# Nanobody changes at the SecB interface

The target is preprotein translocase subunit SecB from unclassified Mycoplasmatota.

Target sequence: MTGVSEMRLLKYKVVKTYFELNEHFQYKKEKINLEPVFKRDVAKLDDQKYEITLGISISSDHYQYAVPFNVEVIIKALFEMNDWEKVEMKTLAIDNATAILFPYLRTLLANVTMNGNVPPYMLPIMNVAMLFNEKQKETFKQ

Starting nanobody, numbered sequentially along the chain: DVQLQESGGGLVQAGGSLRLSCAASGSNVRFYLMGWWRQAPGKEREFVARITQTGSTLLADSVKGRFTISIDSAENTLALQMNRLKPEDTAVYYCFAENFGSYWGQGTQVTVSS

The two are predicted to dock like this:
């Protein structure tokens, strides 16, 4: 029995949306493979409050070659957890909070790309814990 | 913040091999887009290879088939295996990590003699 069910999302905000079309991009016969880069930062505000910043981008800076557009979205969320100072419980709560935020990030990215007159980019369904937590002891160093 | 320290550079004859390593501290490599860039004297820094958080790799055309990038989350290291080295590969090689910030190592010299 874990205590992670007592976690609360207090606030959520969009910190950044960025879209820039590559007007000179030359489409080829090959399918374009867009591989997003994920970003996460966690800040402890006090014993019961954590701020999670979650971002995703597609950018020519991540590739040697041009992509059809550059996009970045960043969200920030404040979570409250009752008195969870144990490392193992803190790690699990951060992963659960990330999973709670991921659909917001997915929807925002799709909307930003859709509004850029490109086919909306939909993040595939993925296991968020596998992105950040292959070995839990080492997941979030401070 | 992550701190990055490269090692494994040196002098090698053309056709030889070297393995560069980048040790990370302060955070784990799996949370970053990790990569290698290089800079030859008098030239701009150029992309060599990168590996994403999902394990997807990309190598510059000039090193494809000769270099391999890999990550070891358990040892908290990034590696670049460099085979069939050419004099044109002579440069300072920099480890690179990106999350919300960009982090660079101090570089390691690779010199390939004819």
């Amino acid at each position: 029995m874990t205590g992670v069910s007592e976690m609360r999302l207090l606030k959520y905000k969009v910190v950044k949306t960025y879209f820039e079309l590559n007007e000179h991009f030359q489409y080829k016969k090959e399918k374009i493979n867009l591989e997003p880069v994920f970003k996460r930062d966690v800040a402890k505000l006090d014993d019961q409050k954590y701020e999670i910043t979650l971002g995703i981008s597609i950018s020519s800076d991540h590739y040697q070659y041009a992509v059809p557009f550059n996009v970045e979205v960043i969200i920030k969320a404040l979570f409250e957890m009752n008195d969870w100072e144990k490392v193992e419980m803190k790690t699990l709560a951060i992963d659960n909070a990330t999973a709670i935020l991921f659909p917001y990030l997915r929807t925002l990215l799709a909307n930003v790309t859709m509004n850029g007159n490109v086919p909306p980019y939909m993040l595939p369904i993925m296991n968020v814990a596998m992105l950040f937590n292959e070995k839990q002891k080492e997941t979030f160093k401070q | 913040d992550v701190q990055l320290q490269e090692s494994g550079g040196g002098l090698v004859q053309a056709g030889g091999s070297l393995r560069l390593s980048c040790a990370a501290s302060g955070s784990n490599v799996r949370f970053y887009l990790m990569g290698w860039w290089r800079q030859a004297p008098g030239k701009e820094r150029e992309f060599v290879a990168r590996i994403t958080q999902t394990g997807s790799t990309l190598l510059a055309d000039s090193v494809k088939g000769r270099f391999t990038i890999s990550i070891d989350s358990a040892e908290n290291t990034l590696a670049l295996q460099m085979n069939r080295l050419k004099p044109e590969d002579t440069a300072v090689y920099y480890c690179f990590a990106e999350n919300f910030g960009s982090y660079w190592g101090q570089g390691t010299q690779v010199t390939v003699s004819s």

All structures and binding outcomes here are computed predictions, with no measurements behind them.

## Trial 1

Asn28Tyr enlarges a CDR1 residue that has no steady target contact. The change is predicted to diminish binding sharply. No reliable pose emerges, so contacts cannot explain the loss. The starting design remains the template.

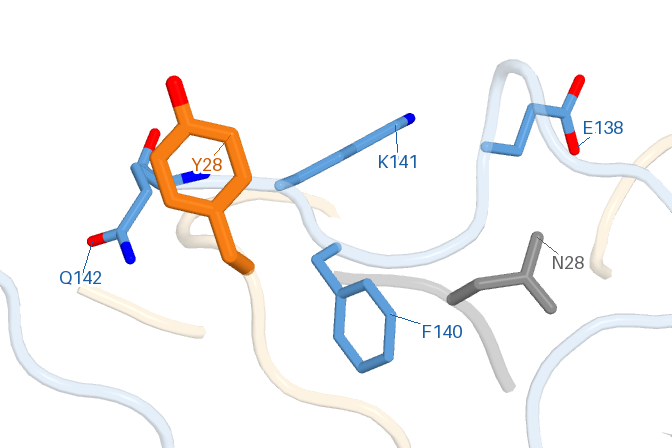
Asn28Tyr on the earlier pose near target Glu138 and Phe140, with the old side chain gray, the new one orange and target residues blue. The close-ups each come from a single predicted structure, whose polar contacts are dashed; only those that persist from model to model count as bonds in the text.

## Trial 2

Phe31Ile replaces a CDR1 ring that only grazes target Phe38. This is expected to enhance affinity, and the variant becomes the template. In a shifted pose, binder Ile31 and Met34 rest against target Phe140, while binder Tyr32 takes over Asn99's contacts with target Lys39 and the Arg40 backbone. The smaller, branched side chain may let CDR1 settle more closely.

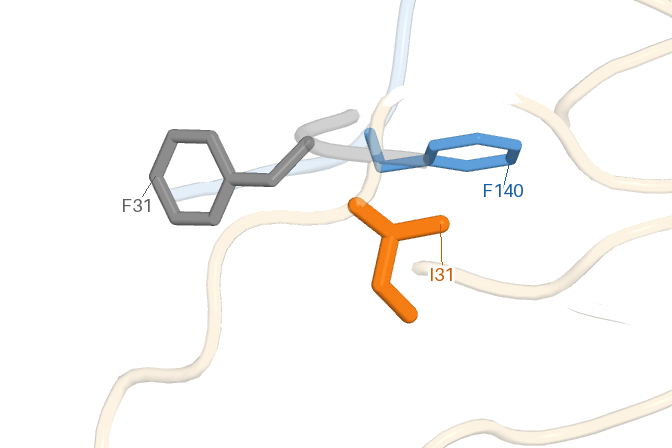
Phe31Ile beside target Phe140, with the old binder laid onto the new pose.

## Trial 3

Leu58Thr shortens a CDR2 side chain lying against target Tyr63. The change is computed to be unfavorable and is dropped. Thr58 finds no steady partner, and binder Ser56 loses its hydrogen bond to target Glu35. Leucine's longer nonpolar surface probably covers the tyrosine ring better.

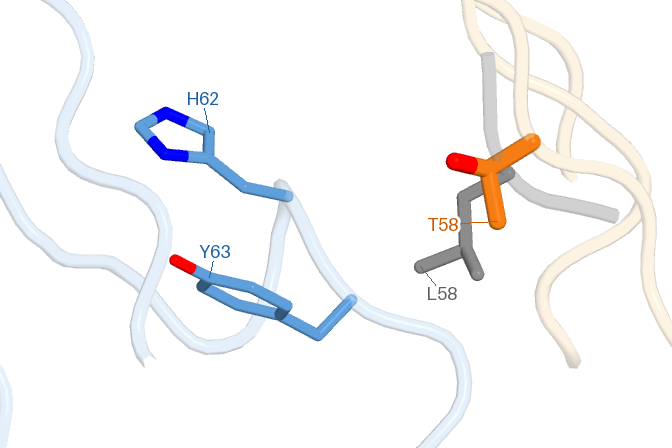
Leu58Thr with target His62 and Tyr63.

## Trial 4

Met34Asp/Ser56Thr changes a CDR1 methionine touching target Phe140 and the CDR2 serine bonded to target Glu35. The pair is expected to reduce affinity, so the template stands. The pose moves, leaving Asp34 and Thr56 just brushing target His62 and Glu35, respectively. Lost hydrophobic packing, the lost hydrogen bond or both could be responsible.

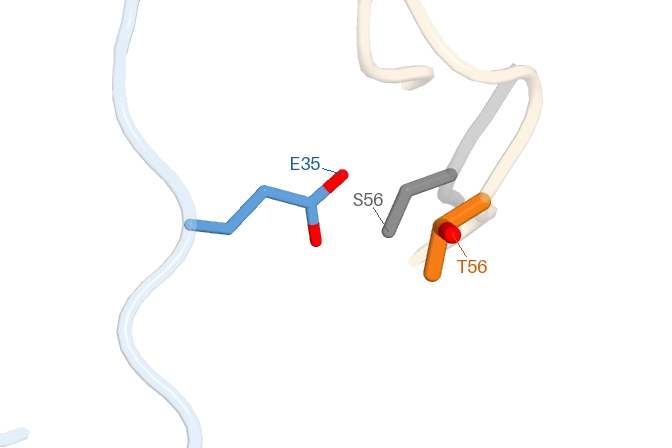
Ser56Thr near target Glu35, with the old binder laid onto the new pose.

## Trial 5

Ile31Leu/Tyr32Phe alters CDR1 neighbors: Ile31 touches target Phe140, while Tyr32 meets target Lys39 and bonds to the Arg40 backbone. Together the changes are predicted to diminish binding, and neither is kept. Leu31 moves to target Phe132 in a shifted pose, and Phe32, lacking the hydroxyl, has no lasting contact. Either difference may unseat the loop.

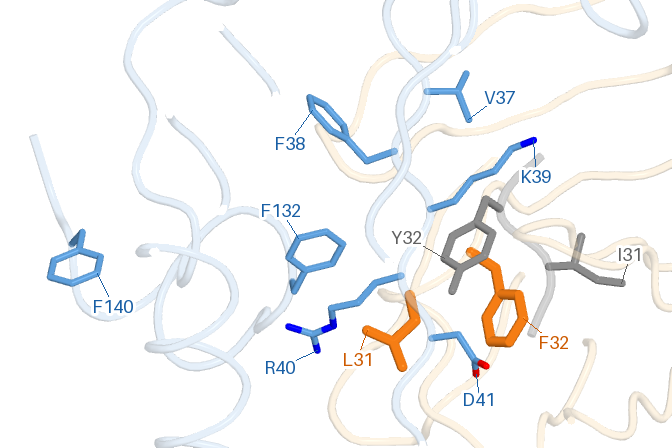
Ile31Leu/Tyr32Phe with target Lys39, Arg40, Phe132 and Phe140.

## Trial 6

Ser56Arg/Phe100His replaces the serine bonded to target Glu35 and a CDR3 ring nestled among target strand residues Lys39, Arg40, Thr53 and Ile74. The combination is computed to be strongly unfavorable and is set aside. There is no dependable pose to inspect, though polar histidine may be a poor match for the aliphatic surfaces that phenylalanine covers.

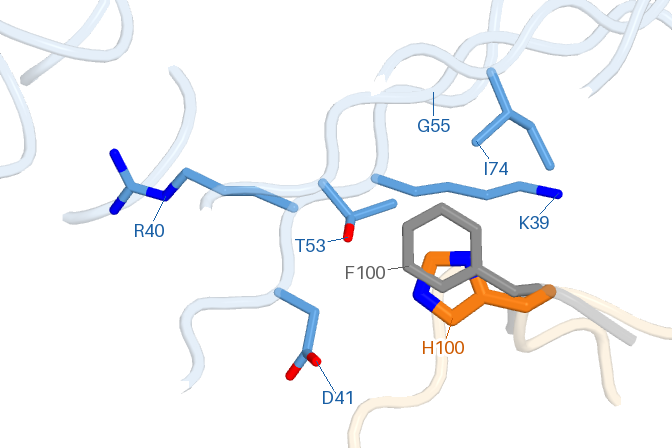
Phe100His on the earlier pose, among target Lys39, Arg40, Thr53 and Ile74.

## Trial 7

Ile31Leu/Phe100His changes the binder's contacts with target Phe140 and the strand patch around Ile74. It is expected to reduce affinity greatly, leaving the template unchanged. Again the binder cannot be placed reliably. His100 is common to this trial and the previous one, which casts suspicion on it without isolating it.

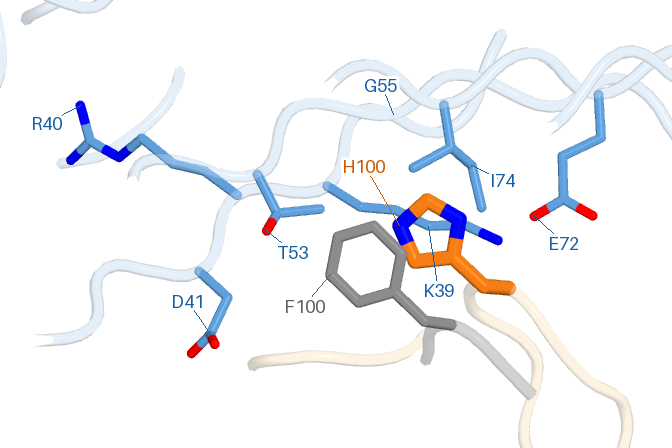
Phe100His on the earlier pose, near target Lys39, Glu72 and Ile74.

## Trial 8

Glu98Thr replaces a CDR3 carboxylate that forms a salt bridge with target Lys39 and hydrogen bonds with Ser57 and His62, close to the target's like-charged Glu72. This single change is predicted to diminish binding severely and is discarded. No trustworthy pose results. Short, neutral threonine probably cannot sustain the polar network, whose value seems to outweigh any repulsion.

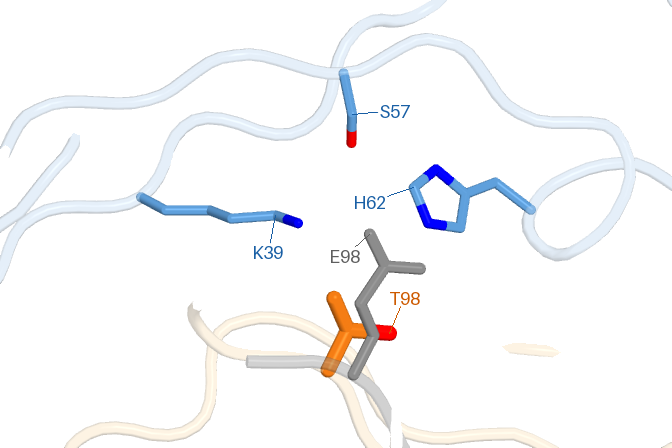
Glu98Thr on the earlier pose, with target Lys39, Ser57 and His62.

## Trial 9

Ser56Arg/Phe100Ile changes the serine at target Glu35 and the ring on the target's strand patch. The result is computed to be unfavorable, and the template holds. Arg56 gains a salt bridge to target Glu35, but binder Arg50 loses its own. Of the ring's partners, Ile100 retains only target Ile74. The variant seems to trade one ion pair for another while covering less surface.

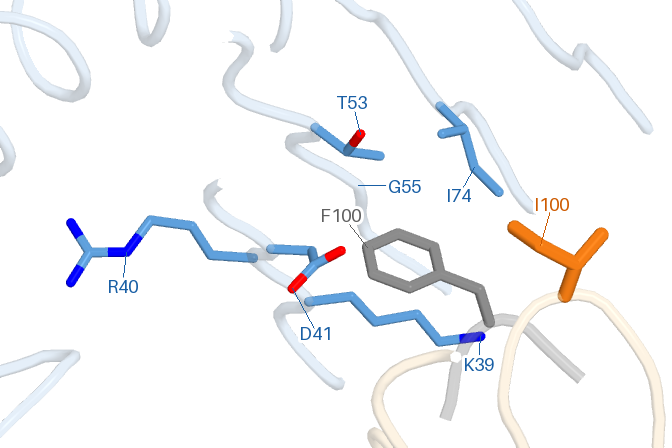
Phe100Ile with target Lys39, Arg40, Thr53 and Ile74.

## Trial 10

Arg30Lys/Thr52Met changes a CDR1 arginine resting on target Gln142 and a CDR2 threonine that skims target Glu35 and Thr139. Predicted to boost binding, both changes enter the template. Lys30 keeps the Gln142 contact, and Met52 lies against target Glu35 and Val37. Flexible methionine plausibly fills space that threonine leaves open, although neither change is tested alone.

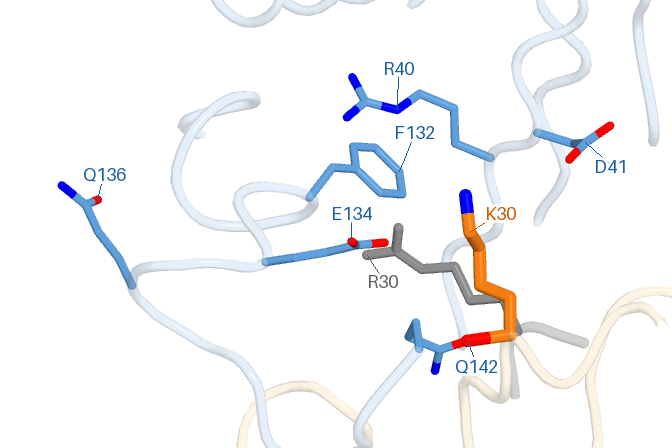
Arg30Lys with target Arg40, Glu134 and Gln142.

## Trial 11

Tyr32Ser/Phe96His replaces two rings. Tyr32 contacts target Val37, Lys39 and the Arg40 backbone, while Phe96 in CDR3 leans on target Asp61. The pair is expected to reduce affinity substantially and is not retained. The pose shifts, Ser32 scarcely reaches the target strand, His96 has no steady contact, and framework Trp37 lets go of target Asp61. Lost packing at both sites is a likely cause.

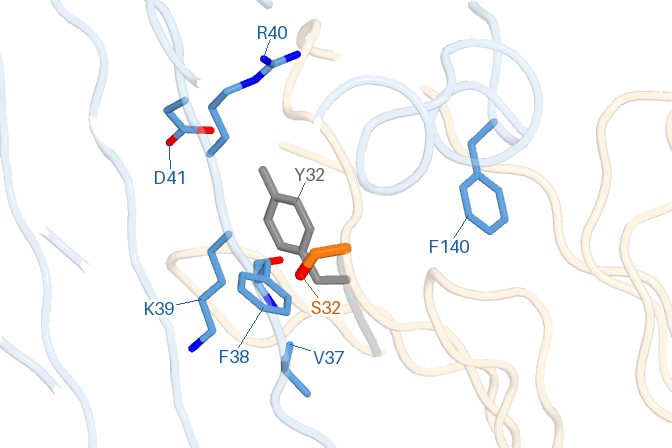
Tyr32Ser beside target Val37, Phe38, Lys39 and Arg40.

## Trial 12

Ile31Asn/Phe96His puts polar groups where the binder touches target Phe140 and Asp61. This is computed to be unfavorable, so the template stays. In an altered pose, Asn31 hydrogen bonds to target Arg40, but binder Tyr32 loses its hold there and His96 lacks a stable partner. The new bonds apparently do not repay the lost contacts.

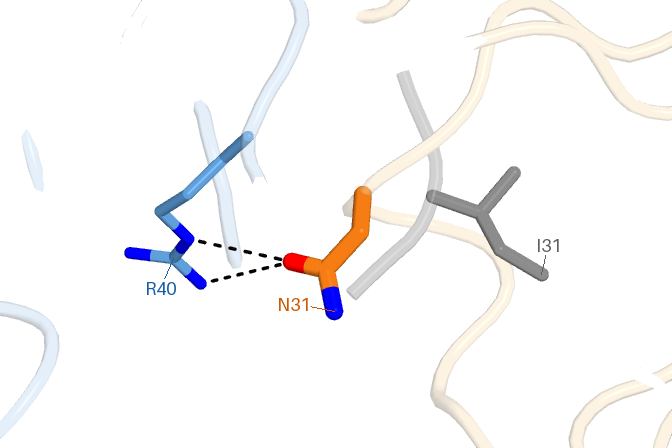
Ile31Asn at target Arg40, with the old binder laid onto the new pose.

## Trial 13

Tyr32Phe/Ser102Lys changes the tyrosine contacting target Val37, Lys39 and the Arg40 backbone, plus a CDR3 serine without a steady partner. The variant is expected to enhance affinity and becomes the template. Phe32 lies against target Lys39 and Arg40, while Lys102 forms a hydrogen bond with target Ser59 and a salt bridge with target Asp61. Lysine's reach and charge may supply the gain, but its effect is not isolated. The tyrosine hydroxyl appears dispensable here.

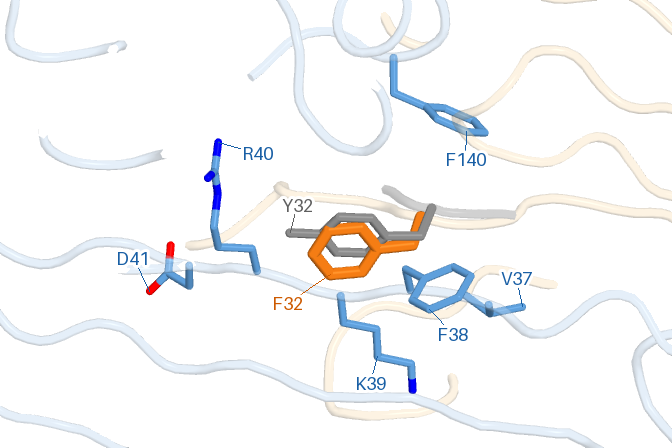
Tyr32Phe with target Val37, Lys39 and Arg40.

## Trial 14

Phe100Asp/Lys102Gln replaces the ring on the target's strand patch and the lysine paired with target Asp61. These changes are predicted to diminish binding drastically and are dropped. No credible pose is available. Aspartate would bring negative charge near target Asp41 and offer little packing, while neutral glutamine cannot form a salt bridge.

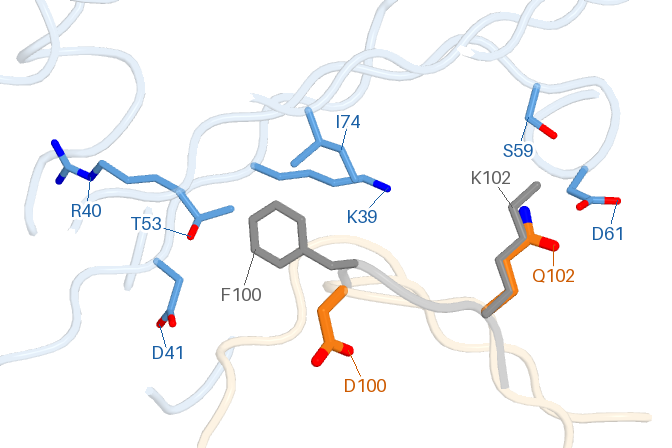
Phe100Asp/Lys102Gln on the earlier pose, with target Asp41, Ser59, Asp61 and Ile74.

## Trial 15

Lys30Ser/Phe100Leu trims the side chains touching target Gln142 and the strand patch. Computed to be highly unfavorable, the pair is not adopted. The pose shifts, Ser30 moves to target Glu134, and Leu100 keeps target Lys39, Asp41 and Thr53 but misses Arg40 and Ile74. Binder Phe32 also loses its packing. Leucine may be too small for the patch, though Ser30 could contribute.

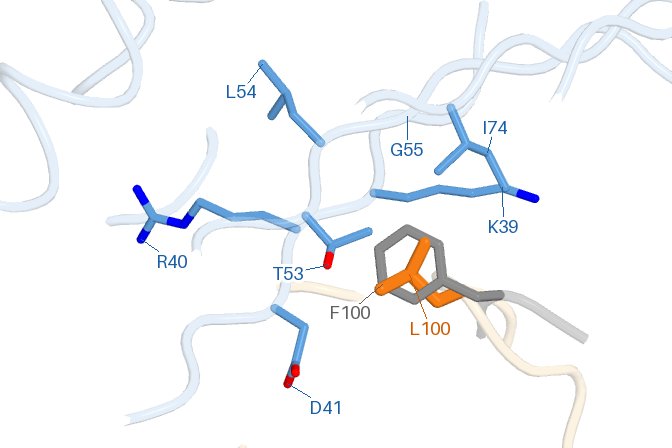
Phe100Leu among target Lys39, Asp41, Thr53 and Ile74.

## Trial 16

Lys30Arg/Ile31Leu changes the CDR1 residues against target Gln142 and Phe140. It is expected to reduce affinity, and the template is retained. As the pose shifts, Arg30 forms a salt bridge with target Glu134 and Leu31 meets target Phe132, but binder Phe32 leaves target Lys39 and Arg40. The resemblance to trial 5 suggests that branching at position 31 helps position the loop.

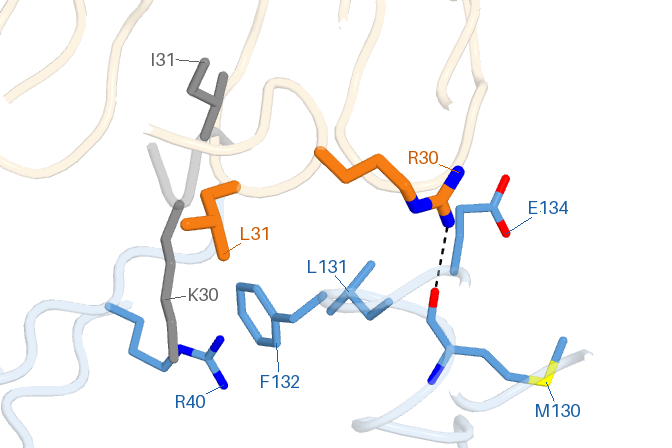
Lys30Arg/Ile31Leu near target Met130, Phe132 and Glu134, with the old binder laid onto the new pose.

## Trial 17

Met34Ile/Glu98Gln alters the methionine on target Phe140 and the glutamate linking target Lys39, Ser57 and His62. The pair is predicted to diminish binding greatly and is discarded. The pose is too uncertain to interpret. Glutamine keeps the length but removes the charge, so a lost salt bridge would fit trial 8, although Ile34 may also matter.

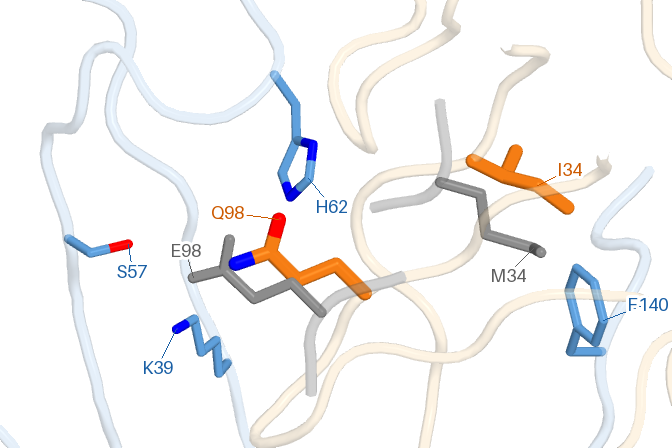
Met34Ile/Glu98Gln on the earlier pose, with target Lys39, Ser57, His62 and Phe140.

## What the predictions favor

The best design comes from trial 13. It carries Arg30Lys/Phe31Ile/Tyr32Phe/Thr52Met/Ser102Lys, which together are expected to enhance affinity greatly over the start.

Final sequence: DVQLQESGGGLVQAGGSLRLSCAASGSNVKIFLMGWWRQAPGKEREFVARIMQTGSTLLADSVKGRFTISIDSAENTLALQMNRLKPEDTAVYYCFAENFGKYWGQGTQVTVSS

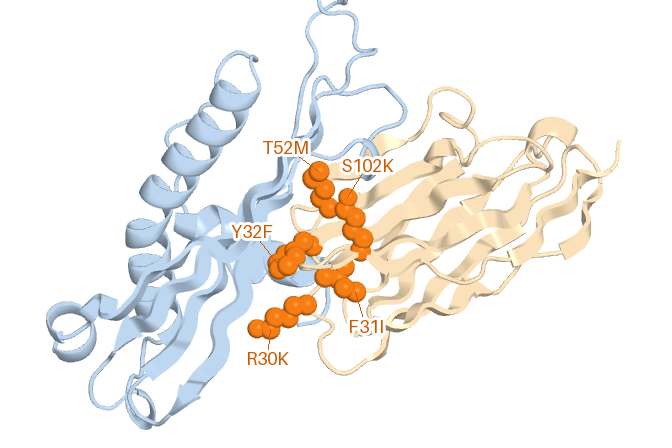
The final complex, with SecB pale blue, the nanobody pale orange and side chains that differ from the start as orange spheres.

In CDR3, the predictions favor glutamate at 98 for target Lys39, Ser57 and His62, a broad nonpolar ring at 100 over the strand patch, and Phe96 and a positive Lys102 at target Asp61. In CDR1, they favor hydrophobic Ile31 and Met34 against target Phe140, with an aromatic residue at 32 along target Lys39 and Arg40. In CDR2, the preferred arrangement places Leu58 on target Tyr63 and Arg50, Met52 and Ser56 around target Glu35.

Many of these preferences rest on paired changes. With that limit, the predictions argue against neutralizing Glu98, making the packing residues polar, shrinking Phe100, and placing leucine at 31 or tyrosine at 28. They also disfavor new salt bridges or hydrogen bonds that come at the cost of established packing.